# Mutations in a minibinder against a thiol-disulfide isomerase/thioredoxin

The target is a thiol-disulfide isomerase/thioredoxin from Gammaproteobacteria.

Target sequence: MRRQSLTRWLFWPGLLLIALSASAQSPELPAGIIKHDPYPAPPLALRDLDGEPYALKNQRGAPVFVHFWASWCGPCREEMPAIQRMWDTLEEEGLKIALVNTAEDEDTVFSFLAAHAPTIRPLMDRDGQVTEGWEPRGLPATYLVDAQGQVQYQAIGGRPWDEPAYLDFLRSLIKAP

Starting binder sequence: QGFKVSPETRAKYPEISEETIRRLEKLALEERAKHPELGVYFITVDGKKYIANGEGKMIKQIA

Predicted complex (target, then binder):
């Protein structure tokens, strides 16, 4: 018995909308990006794996990609290579990153990032108190902090951060006055 | 589907009451319905904070 599998009714009404959006002055927000009324970023002061201090309040003048994750979080693991590729692209364009590990030890974090994001230096939230102070619904959680230290956007859950729509969105934050 | 703490996780945290476990399971299910894209949920019960994974197999008290 032969199978009939040719039924493809993929009409592209979105192609018309995409074309119209491409003529707009700025791109639409990518899927999963939530715009906020700006608010001051909560405190973030931690040490990296080498014990070097980091404080978000010292990062004014550029947007910061603040990302909370854990190695036993499935979607966190799945997106980490995309975060590495996004970072490889946007670091030299002026994006800063705060990659915050929630409540794990240094050996666990080192081993995971060596495999999945080897050039990003993690910040260690060993007791989870910084993560708690940001009040995420869960992990992974991303906050986009502007050059003045205000949270402008949030992502709940994993995103394909290295795809063109997300890179273009993040570039728009770098170019913002 | 339901959200149940695994027997392995239950054995790991004997100090957490059965009533607290049932409340965590209910709240985690509600959060999963709202945000199925998360791998971890932050749940508060009686002023204590817990981390639950989306499969209900891991609970950790963080506060």

All structures and binding outcomes described here come from computational prediction, not from measurement.

## Glu31Arg, Glu37Asp and Leu38Pro

With Glu31Arg, Glu37Asp and Leu38Pro in place, the binder is predicted to fall far short of the starting design, its parent. In the parent, loop residue Leu38 rests against the target's Arg137, Gly138, Leu139 and Ile156. Binder Glu37 also meets Ile156, while Glu31, in the second helix, grazes Arg137. The variant cannot be placed reliably on the target. Proline may distort the loop, but this variant alone cannot separate the three mutations, and none is kept.

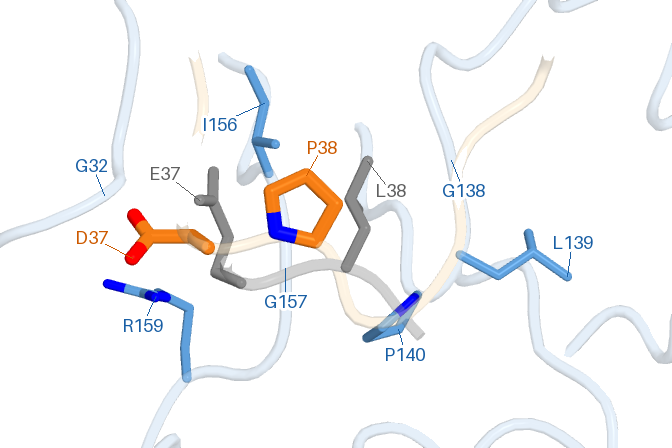
Leu38Pro and Glu37Asp, with old side chains in gray, new ones in orange, and target residues including Leu139, Ile156 and Arg159 in blue. Throughout, dashed lines are the polar contacts of just the one model drawn; only those that persist from model to model count as bonds in the text.

## Glu37Asn, Leu38Phe and Ala63Thr

The binder receives Glu37Asn, Leu38Phe and Ala63Thr, and predicted binding declines. The loop loses a charge and gains an aromatic ring, while the binder's last residue, which only brushes target Glu132, grows slightly. No dependable bound arrangement emerges. Phenylalanine may fit poorly where leucine sat, although the other mutations could contribute. The parent stays.

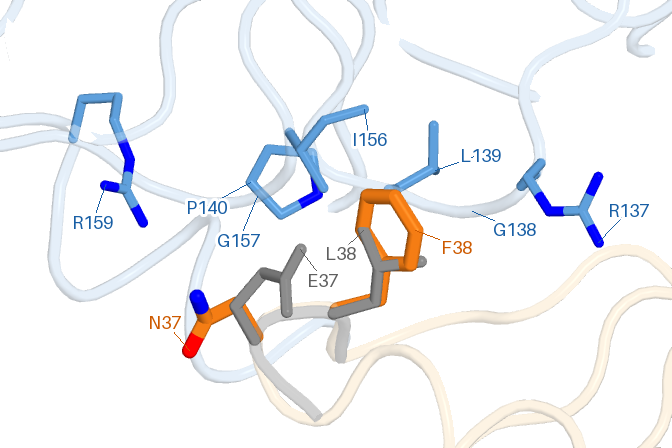
Leu38Phe and Glu37Asn near target Arg137, Leu139, Ile156 and Arg159.

## Ala63Lys

Following Ala63Lys, the target is expected to be bound about as well as by the parent. At the end of the binder's third strand, a glancing contact with target Glu132 gives way to a backbone hydrogen bond with target Gln129. The added positive charge finds no salt bridge, which may explain the lack of benefit. Alanine is retained.

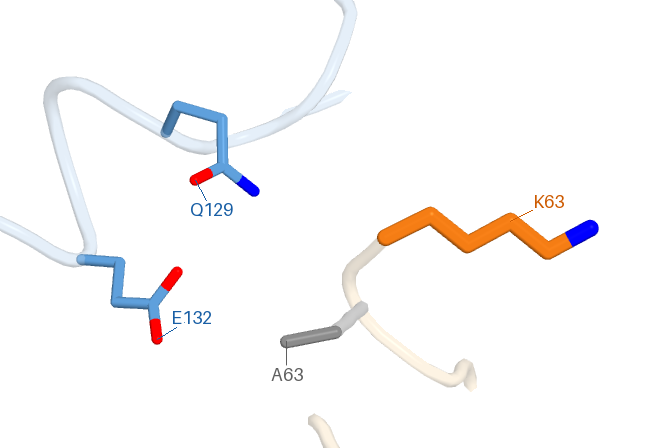
Ala63Lys beside target Gln129 and Glu132.

## Lys49Arg

With Lys49Arg, the modelled binder roughly matches the parent. Lysine, on the binder's second strand, lies against target Glu132 and forms a salt bridge with it, and arginine does the same. Either long, positive side chain seems to serve, so the parent is unchanged.

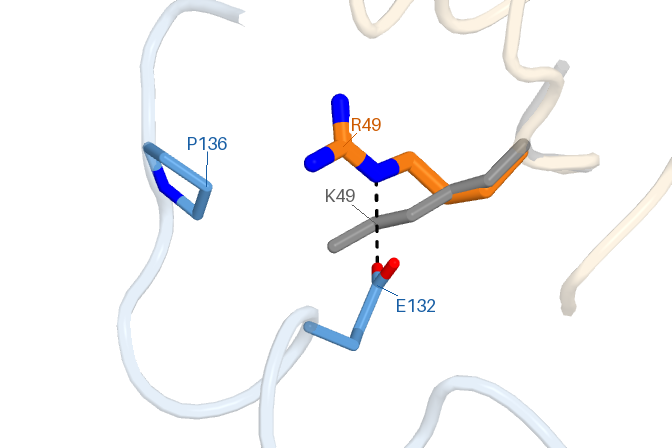
Lys49Arg with target Glu132 and Pro136.

## Leu38Arg

The mutation Leu38Arg brings a decline in predicted binding. Leucine fits against target Arg137, Gly138, Leu139 and Ile156, whereas the arginine variant has no well-defined position on the target. A positive charge probably suits neither the hydrophobic side chains of this patch nor the like charge of Arg137. Leucine stays.

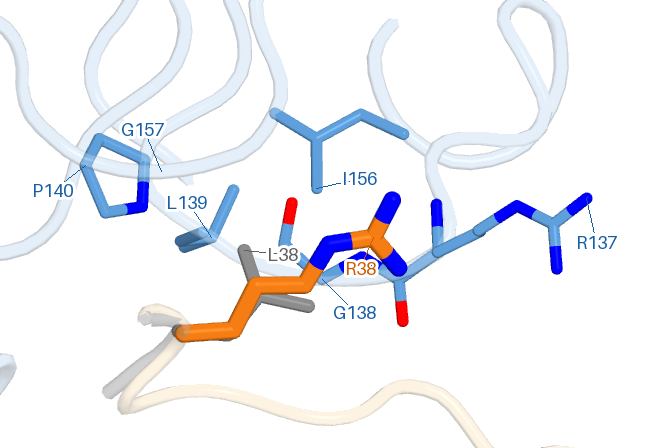
Leu38Arg laid onto the parent's pose, with target Arg137, Gly138, Leu139 and Ile156.

## Glu37Asp

After Glu37Asp, computed binding is about the same as the parent's. The shorter acidic side chain leaves target Ile156, settles against target Gly157 and forms a salt bridge with target Arg159. Surface salt bridges often bring little net gain, because both charges must give up some contact with water, and that may apply here. The mutation is not carried forward.

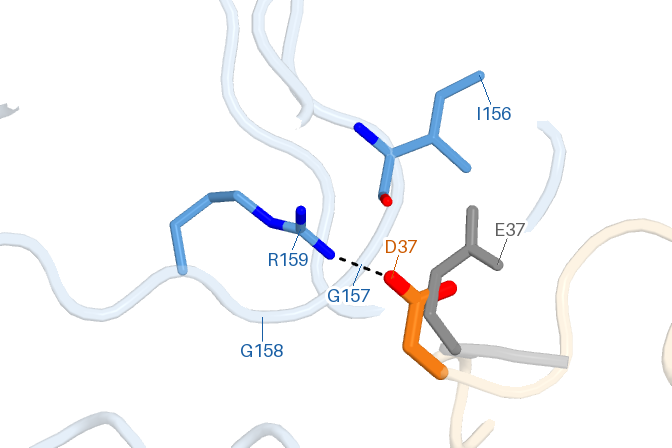
Glu37Asp near target Ile156, Gly157 and Arg159.

## Val40Ile

With Val40Ile in place, the binder is predicted to outbind the parent. Both residues sit in the binder's loop against target Trp72, Cys73 and Leu139, and both hydrogen-bond to Leu139 backbone to backbone. Since the partners are unchanged, the likely gain is a snugger fit: isoleucine keeps valine's branched shape and adds one carbon to a hydrophobic contact. This variant becomes the parent.

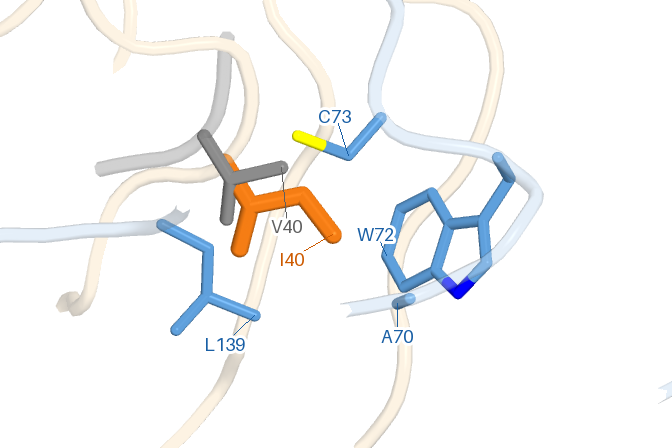
Val40Ile with target Ala70, Trp72, Cys73 and Leu139.

## Leu38Pro

Leu38Pro is now made alone, and the predicted outcome is a steep decline. Leucine's seat on target Arg137, Gly138, Leu139 and Ile156 gives way to an uncertain complex. Proline lacks leucine's reach and restricts the backbone just before binder residues 39 and 40, which hydrogen-bond to target Leu139. This mutation could therefore account for much of the loss in the first variant. It is dropped.

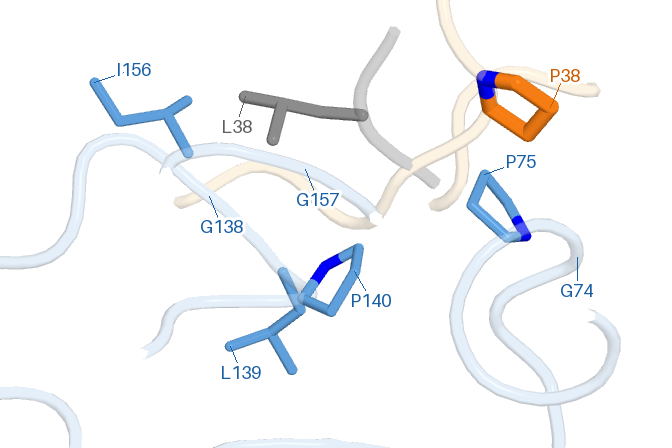
Leu38Pro superimposed on the parent's pose, near target Gly138, Leu139, Pro140 and Ile156.

## Glu55Asp

Following Glu55Asp, the binder is expected to hold the target about as well as the parent does. Glu55, in a binder loop, only skims target Trp72 and Arg77, and the shorter aspartate makes no lasting contact. There seems to be little to lose at this peripheral position. Glutamate remains.

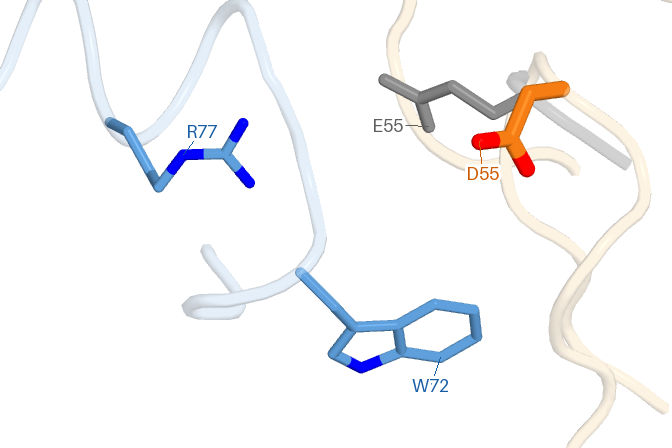
Glu55Asp with target Trp72 and Arg77.

## Phe42Val

Carrying Phe42Val, the binder is predicted to underperform the parent. From the binder's first strand, phenylalanine spans target Thr131, Pro136, Gly138 and Leu139. Valine touches only target Arg137, with which it shares a backbone hydrogen bond. Elsewhere, binder His35 gains contact with target Ile156, and binder Glu37 with target Gly157. These gains apparently cannot make up for a side chain too short to reach the surface around Pro136. The parent stands.

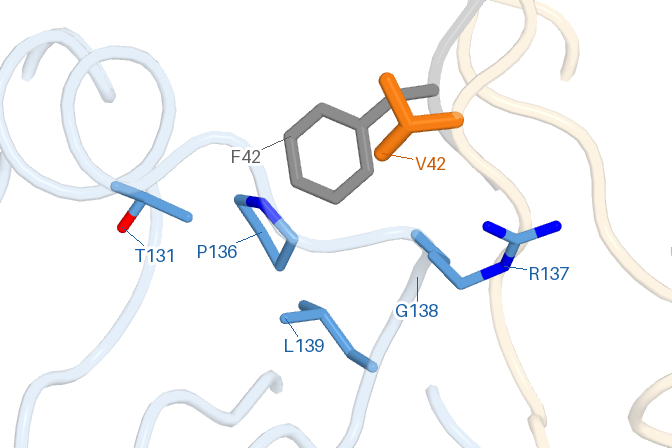
Phe42Val among target Thr131, Pro136, Arg137 and Leu139.

## Ile62Leu

The binder takes Ile62Leu, with essentially no change in computed binding. On the third strand, isoleucine leans on target Glu132 and makes a backbone hydrogen bond to target Gln129. Leucine merely grazes target Ala103 and Asp127. That the original contacts can go at so little cost suggests they bear little load. Isoleucine is kept.

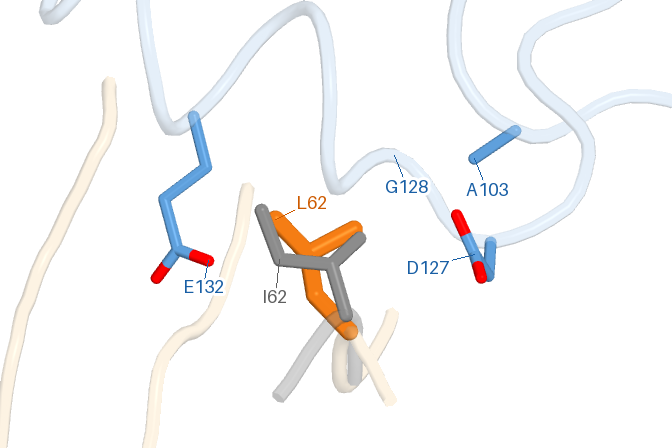
Ile62Leu near target Ala103, Asp127 and Glu132.

## Ile51Leu

After Ile51Leu, the target is expected to be bound better than by the parent. Both isomers lie against target Trp72 from the binder's second strand. With leucine, binder Asn53 gains a hydrogen bond to the Trp72 backbone, while binder Ile62 loses its bond to target Gln129. Moving the side chain's branch outward may let the strand settle more favorably against the tryptophan. The new parent carries Val40Ile and Ile51Leu.

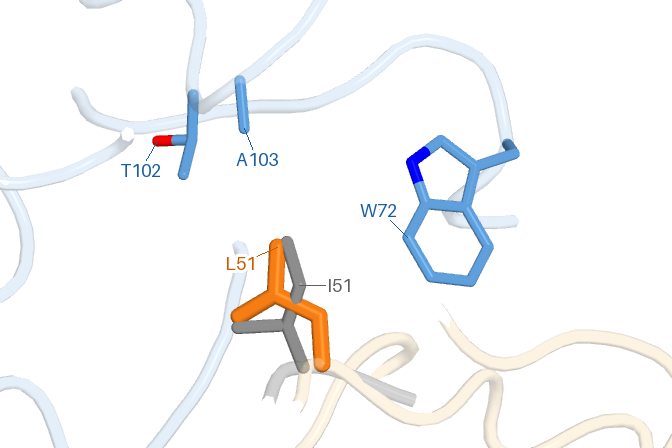
Ile51Leu with target Trp72, Thr102 and Ala103.

## Gly39Ile

With Gly39Ile in place, modelled binding falls far below the parent's. Gly39, in the binder's loop, forms a main-chain hydrogen bond with target Leu139, but the variant yields no trustworthy complex. Glycine permits close approach and backbone angles that are difficult for other residues. A bulky, branched replacement probably crowds the target or bends the loop out of register. Glycine stays.

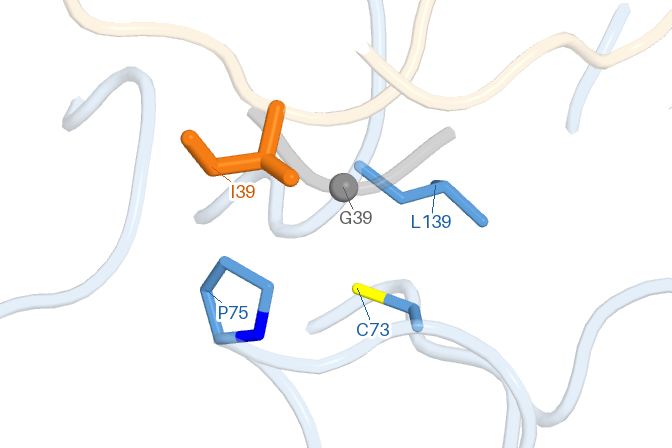
Gly39Ile beside target Cys73, Pro75 and Leu139.

## Phe42Leu

The mutation Phe42Leu produces an improvement in predicted binding. Leucine gives up the ring's contacts with target Thr131, Gly138 and Leu139, but stays on target Pro136 and has a backbone hydrogen bond with target Arg137. Binder His35 gains contact with target Ile156 and binder Glu37 with target Gly157, although binder Lys34 comes near the like charge of Arg137.

The valine variant shows the same hydrogen bond and the same His35 and Glu37 gains, yet fares worse than its own parent. Leucine's advantage may thus lie in being smaller than phenylalanine while still reaching Pro136. Phe42Leu joins the parent.

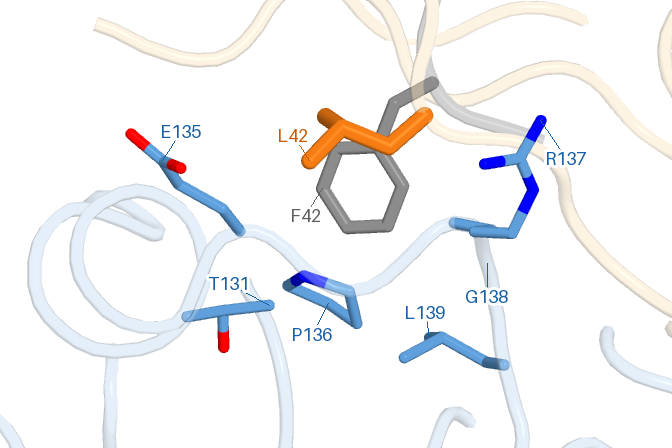
Phe42Leu among target Thr131, Pro136, Arg137 and Leu139.

## Gly2Lys, His35Phe and Gly54Ile

Following Gly2Lys, His35Phe and Gly54Ile, binding is predicted to be better than the parent's. Binder loop positions 2 and 54 have no persistent target contact before or after. At position 35, phenylalanine loses histidine's hydrogen bond to target Arg137 but still lies against that residue and target Ile156. Binder Glu37 trades its contacts with target Ile156 and Gly157 for a salt bridge to target Arg159.

A more hydrophobic ring may suit this patch, and replacing glycines may stiffen the binder, but no single mutation can be credited. All three are carried forward.

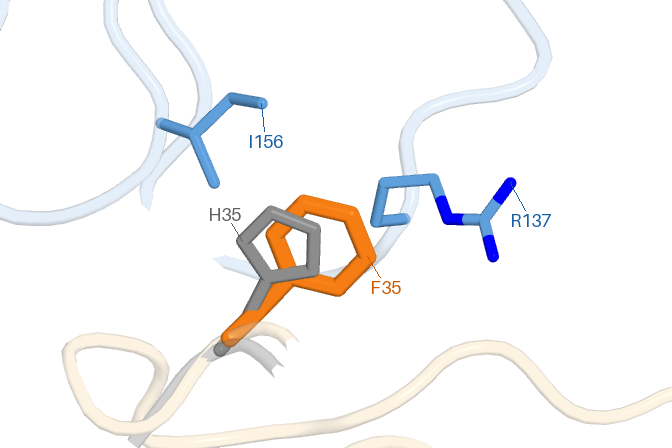
His35Phe with target Arg137 and Ile156.

## Leu51Glu

With Leu51Glu, the binder is computed to underperform the parent. Glutamate still touches target Trp72, while binder Leu42 gains contact with target Gly138 and binder Ile62 loses contact with target Gly128. The likely cost is chemical: a carboxylate is partly withdrawn from water at a site that hydrophobic leucine or isoleucine can fill without that penalty. Leucine is retained.

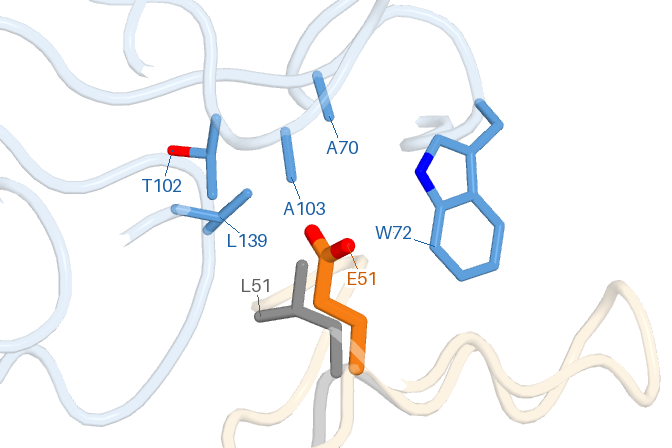
Leu51Glu near target Trp72, Thr102, Ala103 and Leu139.

## The resulting design and what the target wants

The best design overall combines Gly2Lys, His35Phe, Val40Ile, Phe42Leu, Ile51Leu and Gly54Ile. It is predicted to bind far better than the starting design, and its interface is modelled with confidence.

Final binder sequence: QKFKVSPETRAKYPEISEETIRRLEKLALEERAKFPELGIYLITVDGKKYLANIEGKMIKQIA

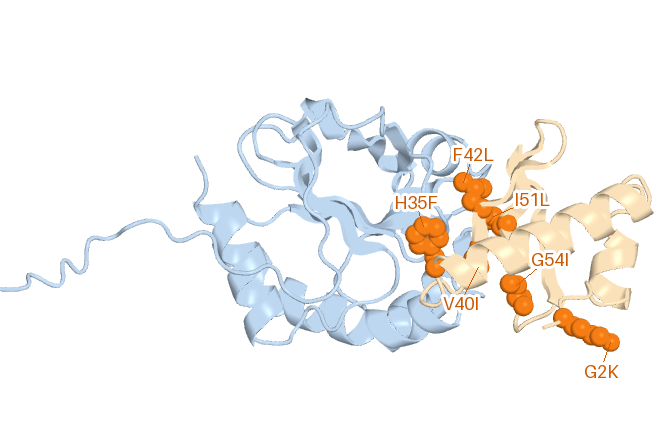
The whole final complex, with the target in pale blue, the binder in pale orange and side chains that differ from the start as orange spheres.

Above all, the predictions favor a binder loop whose backbone pairs with target Leu139. It works best with leucine at 38 to cover the patch around target Ile156, glycine at 39 for close approach, and isoleucine at 40 against target Trp72 and Cys73. Leucine is also favored at 42, where it reaches target Pro136, and at 51, where it joins binder Asn53, Met58 and Lys60 around target Trp72. Phenylalanine at 35 fits this interface, though it is tested only alongside other mutations.

The margins look more permissive, since conservative mutations at binder positions 37, 49, 55 and 62, or lysine at 63, leave predicted binding about level. The predictions argue against proline or arginine at 38, a bulky residue such as isoleucine at 39, a side chain as short as valine at 42, and a negative charge at 51.